# Fitting an antibody to the strands and loops of a cupin

The antibody in this tutorial covers a patch of strands and connecting loops on a mannose-6-phosphate isomerase-like protein of the cupin superfamily. The surface mixes acidic side chains, small hydrophobic ones and exposed backbone.

Target sequence: MGERFQVKRIQVKPRAKLSVQLHRHRAEHWVVVQGVAEVLNGDKTMTLLENESTYIPIGAKHALSNPSDTELLEIIEVQTGSYLGEDDIVRFEDDYGRV

Starting antibody Fv: VH: QVQLQESGPGLVAPSQSLSITCTVSGFSLTDNHVNWVRQPPGKGLEWLGMITLSGSKYYNSALKSRLSISKDNSKSQVFLKMNSLHTDDTARYYCARIPSHSLDYWGQGTTVTVSS VL: DIVLTQSPASLSASVGETVTITCRASGNIDELVAWYQQKQGKSPQLLVYYTDNLEDGVPSRFSGSGSGTQYSLKINSLQPDDFGSYYCQHGPVPITFGGGTKLEIK

Predicted structure:
């Protein structure tokens, strides 16, 4: 059981960010539990405070960054979908040349 | 009933430090973020910083080297400290609550004059 | 950081008129705009959040609109009590305010 969901705790150090990515078979739900998140979700950029959340549909480009110089960002990510393998990822180069 | 009230020193000399206390009632500091905003006489509003539910702190980048925000959840108090005061730090200082993206409740503010 | 430019800086209008105050952002702010009224000698009070949602207790003659980089606050049928300054805001981190618009009632 749990084949259609997985829960992760993600910690993002000060100034760090995760690359722009999408998933072909899963959606994600992000809840901020500590700190402030800068989020790309599809074509929207948003700032999430603690207890706020966003739904990332299957196929939507998304990114997560911690804009603080000093504070930890922590989110809970709930993945849902027909396939939750870690190989279900498409990464995009950002302004810093990461891909 | 949601209320915020600032208490500060009134008059402070240049180069000294400013300490202001925001006392809140009608909500818990574990459930709401609190911001500091100032307004120089006859001028607009300037955000100073925020302390979150968990105690994470965010500051105006131009002022962050002089600012410190802290809180005591059990006393329902939020504290602002600003070091190395200049006369242009003369302003009315507000604390205000932000549940998400906007400041829905403000204190009445306390005036701080920085002068010899 | 986002810069918010309000216009006009000052405005005179008569009771019963309709006025519009604008707020232009230096970049897309995805409708995360709030509007505040500040009467002389008082604290700011929230009027509108997330572009077009009225705060509880705010008269329906106030309305907000906009998208992308261009946002507006509209006040229909001005009342004497509407005199004061108006500020737009983007946030929540950092919070940025517009320069303000002083509204005087003729």
């Amino acid at each position: 059981m749990g084949e259609r969901f997985q829960v992760k705790r993600i910690q993002v150090k000060p100034r760090a960010k995760l690359s722009v990515q999408l998933h072909r078979h899963r959606a994600e739900h992000w809840v901020v539990v500590q700190g402030v998140a800068e989020v790309l979700n599809g074509d929207k950029t948003m700032t999430l405070l603690e207890n706020e959340s966003t739904y990332i549909p299957i196929g939507a480009k998304h990114a997560l960054s911690n804009p603080s110089d000093t504070e930890l960002l922590e989110i809970i990510e709930v993945q849902t979908g027909s396939y939750l393998g870690e190989d279900d990822i498409v990464r995009f180069e950002d302004d810093y040349g990461r891909v | 009933q949601v209320q915020l009230q600032e208490s500060g020193p009134g008059l402070v000399a240049p180069s000294q430090s400013l300490s202001i206390t925001c006392t809140v009632s009608g909500f818990s500091l574990t459930d709401n973020h609190v911001n500091w905003v100032r307004q120089p006489p006859g001028k607009g509003l300037e955000w100073l910083g925020m302390i979150t539910l968990s105690g994470s702190k965010y500051y105006n980048s131009a002022l962050k080297s002089r600012l410190s925000i802290s809180k005591d959840n059990s006393k329902s108090q939020v504290f602002l400290k600003m070091n190395s005061l200049h006369t242009d730090d003369t302003a009315r200082y507000y604390c205000a609550r932000i549940p998400s993206h906007s400041l829905d409740y403000w204190g009445q503010g306390t005036t701080v004059t920085v002068s010899s | 950081d986002i810069v918010l430019t309000q216009s006009p800086a000052s405005l005179s209008a008569s009771v019963g008129e309709t006025v519009t105050i604008t707020c232009r952002a230096s970049g897309n702010i995805d409708e995360l705009v709030a509007w505040y009224q500040q009467k002389q000698g008082k604290s700011p009070q929230l009027l509108v959040y997330y572009t077009d949602n009225l705060e509880d207790g705010v008269p329906s003659r106030f309305s907000g609109s906009g998208s992308g980089t261009q946002y507006s606050l509209k006040i229909n049928s001005l009342q004497p009590d509407d005199f004061g300054s108006y500020y737009c805001q983007h946030g929540p981190v950092p919070i940025t305010f517009g320069g303000g618009t002083k509204l005087e009632i003729k």

Structures and changes in binding all come from computation, and none is measured in the lab. Binder residues carry HC (heavy chain) or LC (light chain), while unprefixed residues belong to the target. Numbering is sequential along each chain. Each trial edits the best design so far, called the reference.

## Trial 1

HC Y58, in CDR-H2, lies against G35, V36, S68 and E71 and hydrogen-bonds to the V36 backbone. HC S100 bonds to E52, and LC V93 touches V36. How does a variant with HC Y58R, HC S100G and LC V93T compare in predicted affinity?

It falls far short of the reference. HC R58 rests only on V36 and P67, and HC H101 loses its bond to the T47 backbone. LC T93 still meets V36, but HC G100 has no hydroxyl for E52. The lost hydrogen bonds may explain the drop.

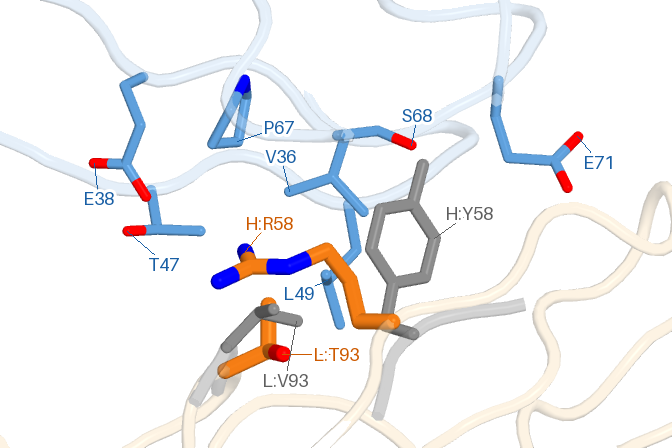
HC Y58R and LC V93T near V36, P67 and E71, with old side chains gray, new ones orange and target residues blue. Each close-up shows one of several predicted models, with close polar atoms joined by dashes; only those that persist from model to model count as bonds in the text.

## Trial 2

HC S100 in CDR-H3 bonds to E52, and LC D30 in CDR-L1 to the T45 backbone. Does predicted binding get worse or better with HC S100R and LC D30N?

Better, and both edits join the reference. LC N30 keeps the backbone bond and adds one to T45 itself. HC R100 finds no lasting partner, but HC H101 leaves T47 to lie against L49 and bond to E52. Removing a negative charge and adding a positive one may also suit this acidic surface.

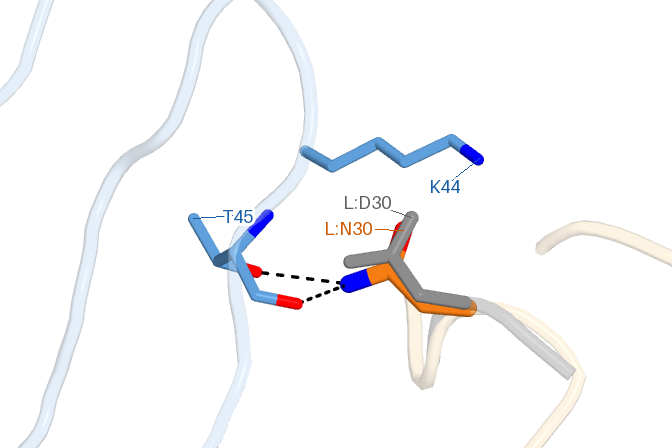
LC D30N beside K44 and T45.

## Trial 3

HC L53 and HC S54 both hydrogen-bond to E50, while HC L103 has no stable target contact. Where do HC L53M, HC S54T and HC L103M put the design in predicted binding?

Behind the reference. The E50 bonds survive, HC M53 reaches N51 and HC T54 adds packing on E50, while HC M103 stays off the target. HC H101 loses its packing against L49 and E52, which may outweigh those gains.

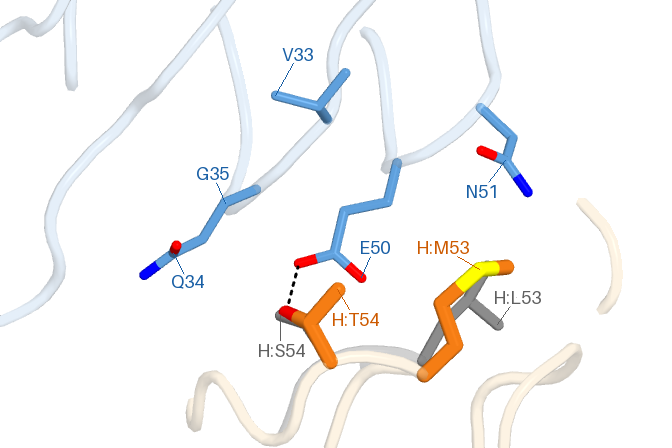
HC S54T and HC L53M near E50 and N51.

## Trial 4

HC S56 rests on E71, and LC V93 on V36. Is the binder predicted to be weaker or stronger with HC S56N and LC V93H?

Much weaker. HC N56 gains bonds to Q34 and the L72 backbone, and LC H93 still touches V36, yet HC H101 lets go of L49 and E52. The larger side chains may shift the antibody, trading away contacts elsewhere.

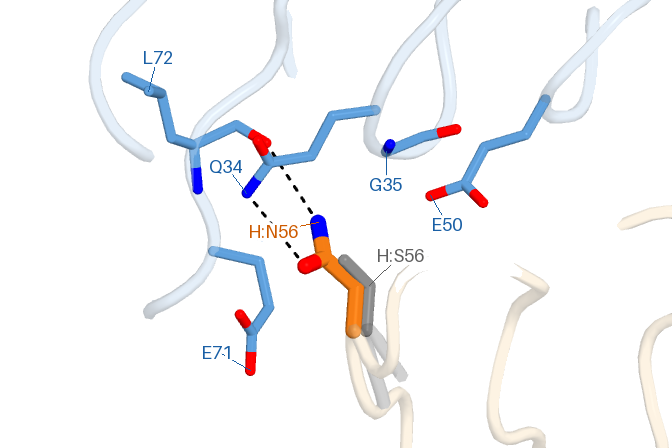
HC S56N among Q34, E71 and L72.

## Trial 5

HC L53 meets E50 through backbone and side chain, while LC N53 in CDR-L2 has no regular partner. Do HC L53M and LC N53K improve predicted binding?

No; it is about the same, and the reference stays. HC M53 gains N51 but loses the backbone bond to E50, perhaps an even exchange. LC K53 does not engage the target.

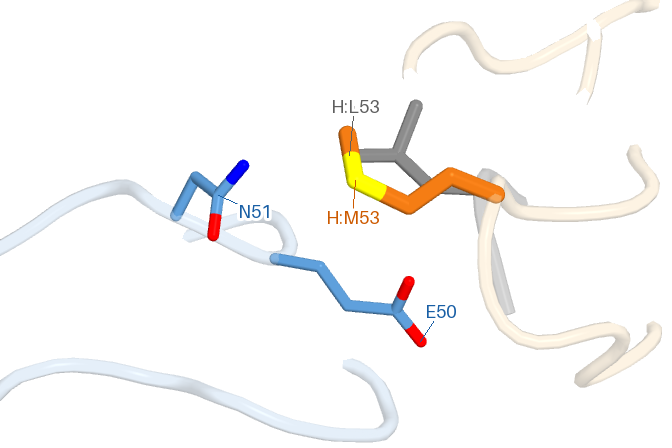
HC L53M beside E50 and N51.

## Trial 6

HC K57 only grazes E71, while HC Y58 covers G35, V36 and E71. How does the predicted affinity compare after HC K57L and HC Y58R?

It falls well below the reference. Both new residues merely brush the target, and the V36 backbone bond disappears. A flexible arginine seems a poor substitute for a flat ring lying over a glycine.

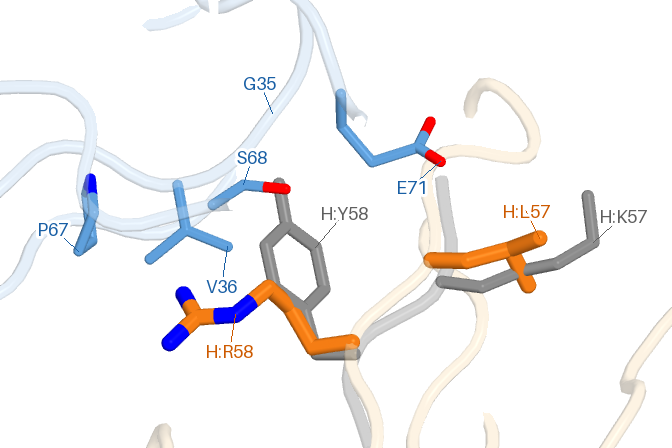
HC Y58R and HC K57L near G35, V36 and E71.

## Trial 7

HC L53 contacts E50, and HC Y58 bonds to the V36 backbone. Does modelled binding get worse or better with the larger aromatics of HC L53Y and HC Y58W?

Worse. HC Y53 touches E50 and N51 without the backbone bond. HC W58 lies on V36, P67 and S68, giving up G35, E71 and its hydrogen bond, and LC V93 loses V36. An aromatic ring alone appears insufficient.

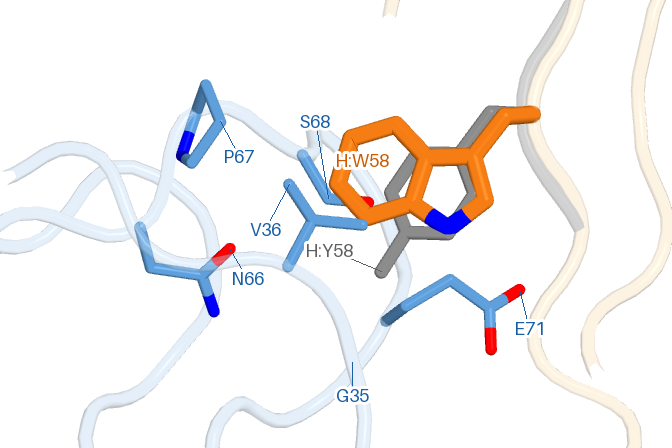
HC Y58W near G35, V36, P67 and S68.

## Trial 8

HC L53 contacts E50, HC H101 lies against L49 and bonds to E52, and LC V33 sits off the target. Where does a variant with HC L53M, HC H101Q and LC V33K stand in predicted binding?

Ahead of the reference, so all three edits carry forward. HC Q101 bonds to both E52 and the T47 backbone, a bridge that plausibly suits its flexible amide. HC M53 reaches N51, HC K57 bonds to E71 through its backbone, and LC N30 meets K44. LC K33 makes no direct contact, though an indirect contribution remains possible.

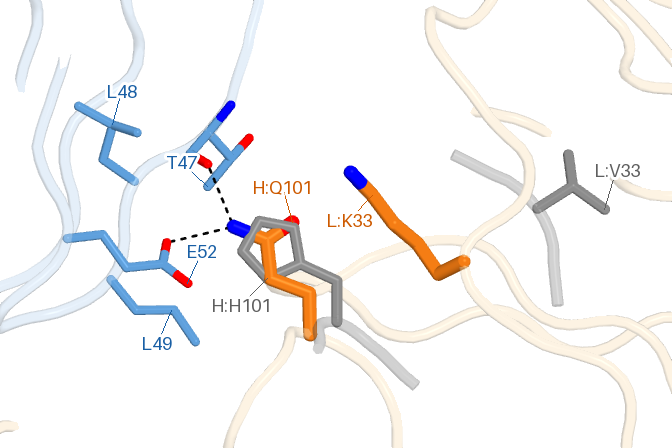
HC H101Q and LC V33K, with T47, L49 and E52.

## Trial 9

HC T52 hydrogen-bonds to E50, and HC Y58 to the V36 backbone. Weaker or stronger in the prediction: the binder with HC T52V and HC Y58R?

Far weaker. HC V52 keeps threonine's shape but has no hydroxyl to offer E50. HC R58 forms a salt bridge with E71 but loses G35 and the V36 bond. Charge pairing apparently cannot cover these losses.

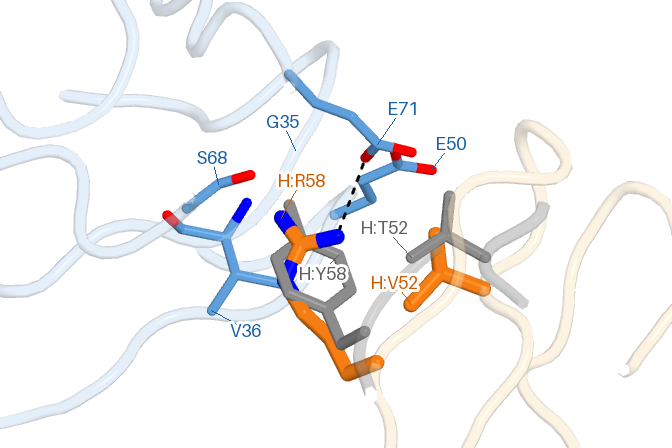
HC Y58R and HC T52V near V36, E50 and E71.

## Trial 10

HC Y58 spans G35, V36 and E71, while LC N30 touches K44 and bonds to the T45 backbone. Are HC Y58T and LC N30S a predicted improvement?

No, a regression. HC T58 only skims V36, and LC S30 loses hold of the target. Both side chains are probably too short to reach the old partners.

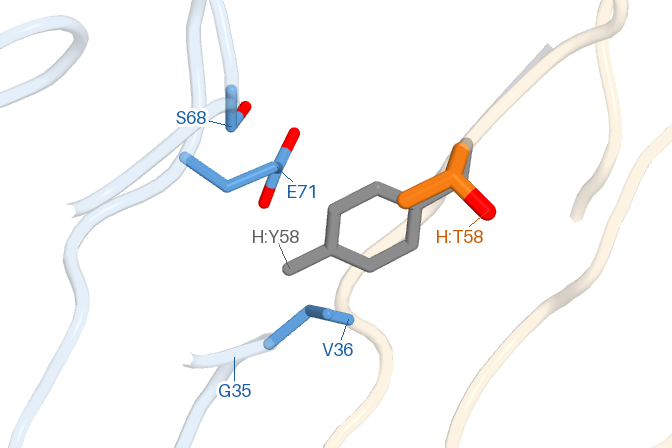
HC Y58T near G35, V36 and E71.

## Trial 11

HC Y58 bonds to the V36 backbone, HC Q101 bridges T47 and E52, and LC P92 in CDR-L3 rests on T47 and L49. How do HC Y58H, HC Q101R and LC P92I compare with the reference in expected affinity?

They fall short. HC H58 retains V36 and E71 but loses G35 and the hydrogen bond. HC R101 disengages despite the nearby glutamate, and LC I92 keeps only L49. Any of these losses could contribute.

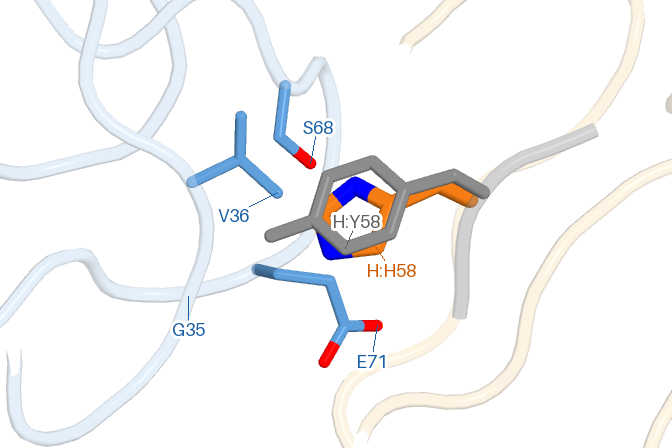
HC Y58H near G35, V36 and E71.

## Trial 12

HC H33 in CDR-H1 lies against L49 and E50, HC T52 bonds to E50, and HC Y58 covers V36. Does predicted binding get worse or better with HC H33Q, HC T52S and HC Y58R?

Much worse. The variant has no reliably modelled position on the target, so its contacts cannot explain the result. Disturbing the E50 and V36 regions together may be too much.

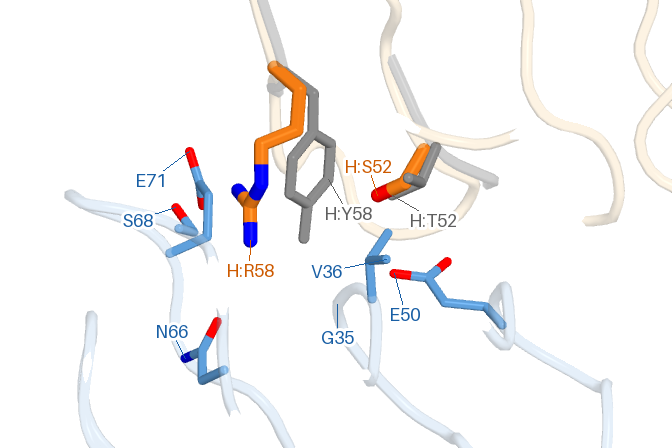
HC Y58R and HC T52S near V36 and E50, with the variant overlaid on the earlier design's pose.

## Trial 13

HC S56 touches E71, LC Y50 grazes E52, and LC P92 rests on T47 and L49. Where do HC S56T, LC Y50P and LC P92H leave the predicted binding?

Far behind the reference. HC T56 adds a bond to E50, but LC H92 loses T47 and LC P50 contacts nothing. HC Y58 slips off G35, and the salt bridge from framework residue HC K64 to D69 breaks, suggesting that the whole antibody shifts.

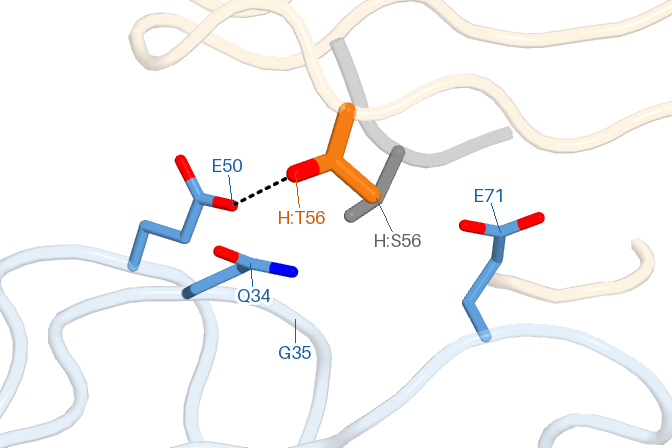
HC S56T between E50 and E71.

## Trial 14

HC M50 lightly touches V36 and L49, HC Y58 covers G35, V36 and E71, and LC P92 meets T47 and L49. Is the binder modelled as weaker or stronger with HC M50L, HC Y58L and LC P92R?

Considerably weaker. HC L50 loses contact, and HC L58 touches V36 and S68 without a hydrogen bond. LC R92 pairs with E52 and bonds to the T47 backbone, but HC Q101 loses its own T47 bond, so the arginine may simply compete with it.

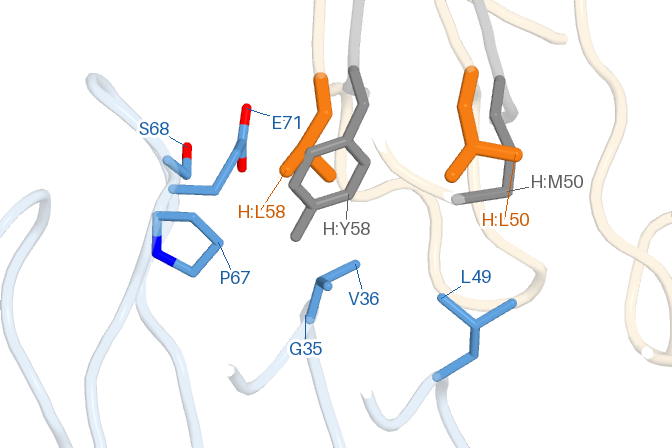
HC Y58L and HC M50L near V36, L49 and S68.

## Trial 15

HC K57 bonds to E71 through its backbone, and LC Y50 just reaches E52. Do HC K57N and LC Y50S improve the expected binding?

No; it is roughly level, and neither edit is kept. HC N57 preserves the bond, which needs no particular side chain. LC S50 gives up a marginal contact at little apparent cost.

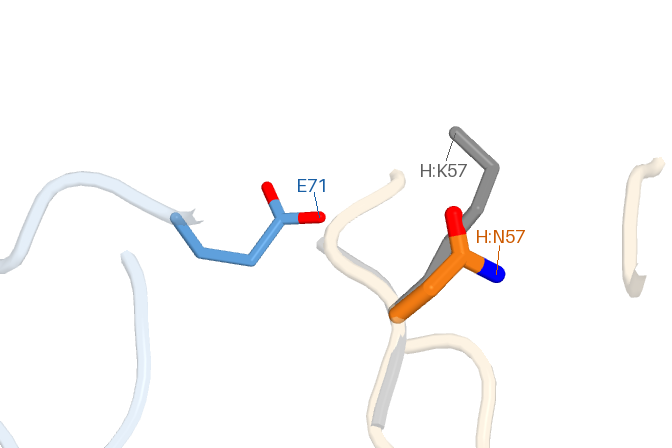
HC K57N beside E71.

## Trial 16

HC T52 bonds to E50, HC S56 touches E71, and LC N30 holds K44 and T45. How does predicted affinity compare after HC T52Y, HC S56N and LC N30Y?

It drops far below the reference, and no trustworthy arrangement of the complex emerges. Every replacement is larger, so crowding is plausible, but no contacts are available to confirm it.

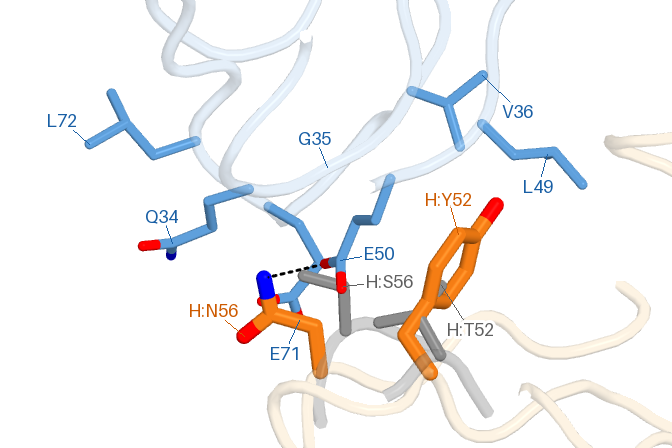
HC S56N and HC T52Y near Q34, E50 and E71.

## Trial 17

HC S54 bonds to E50, while HC L103 and LC I95 have no stable target contacts. Does predicted binding get worse or better with HC S54T, HC L103M and LC I95W?

Better, and all three edits are kept. HC T54 preserves the E50 bonds and adds packing, HC M103 stays off the target, and the large ring of LC W95 reaches L49. Both HC edits appeared in the less favorable trial 3, which points toward the tryptophan, but the reference has changed since then, so the credit is uncertain.

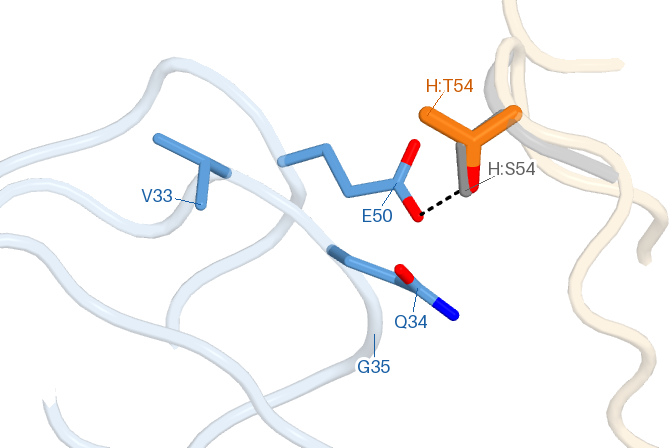
HC S54T near Q34, G35 and E50.

## What this target wants

The best design comes from trial 17 and is predicted to bind far better than the start, with a confidently modelled interface. It carries HC L53M, HC S54T, HC S100R, HC H101Q, HC L103M, LC D30N, LC V33K and LC I95W.

Final sequence: VH: QVQLQESGPGLVAPSQSLSITCTVSGFSLTDNHVNWVRQPPGKGLEWLGMITMTGSKYYNSALKSRLSISKDNSKSQVFLKMNSLHTDDTARYYCARIPRQSMDYWGQGTTVTVSS VL: DIVLTQSPASLSASVGETVTITCRASGNINELKAWYQQKQGKSPQLLVYYTDNLEDGVPSRFSGSGSGTQYSLKINSLQPDDFGSYYCQHGPVPWTFGGGTKLEIK

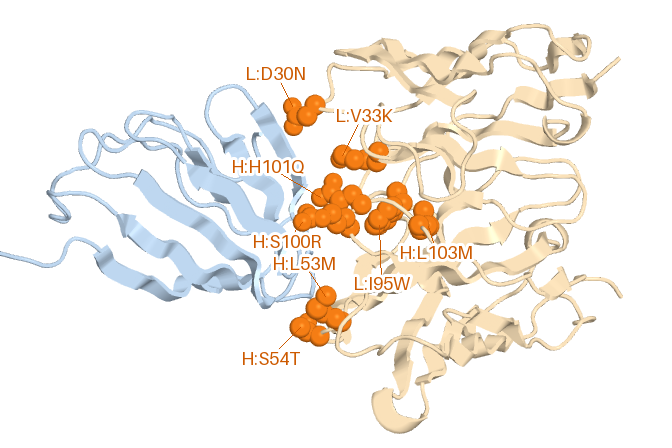
The whole final complex, with the target pale blue, the binder pale orange and side chains that differ from the start as orange spheres.

The predictions favor tyrosine at HC 58, covering G35, V36 and E71 while bonding to the V36 backbone. Every variant replacing it fares worse, though each also carries other edits. E50 suits small hydroxyl side chains at HC 52 and HC 54. Amides at HC 101 and LC 30 suit the exposed backbone of T47 and T45, with HC Q101 also reaching E52. L49 is best modelled enclosed by HC H33, HC M50, LC P92 and LC W95.

The predictions argue against enlarging HC S56, replacing LC P92 or LC V93, or taking the hydroxyl from HC T52, again on the evidence of combined edits. Above all, they discourage trading a fitted contact for a salt bridge, even on this acidic surface.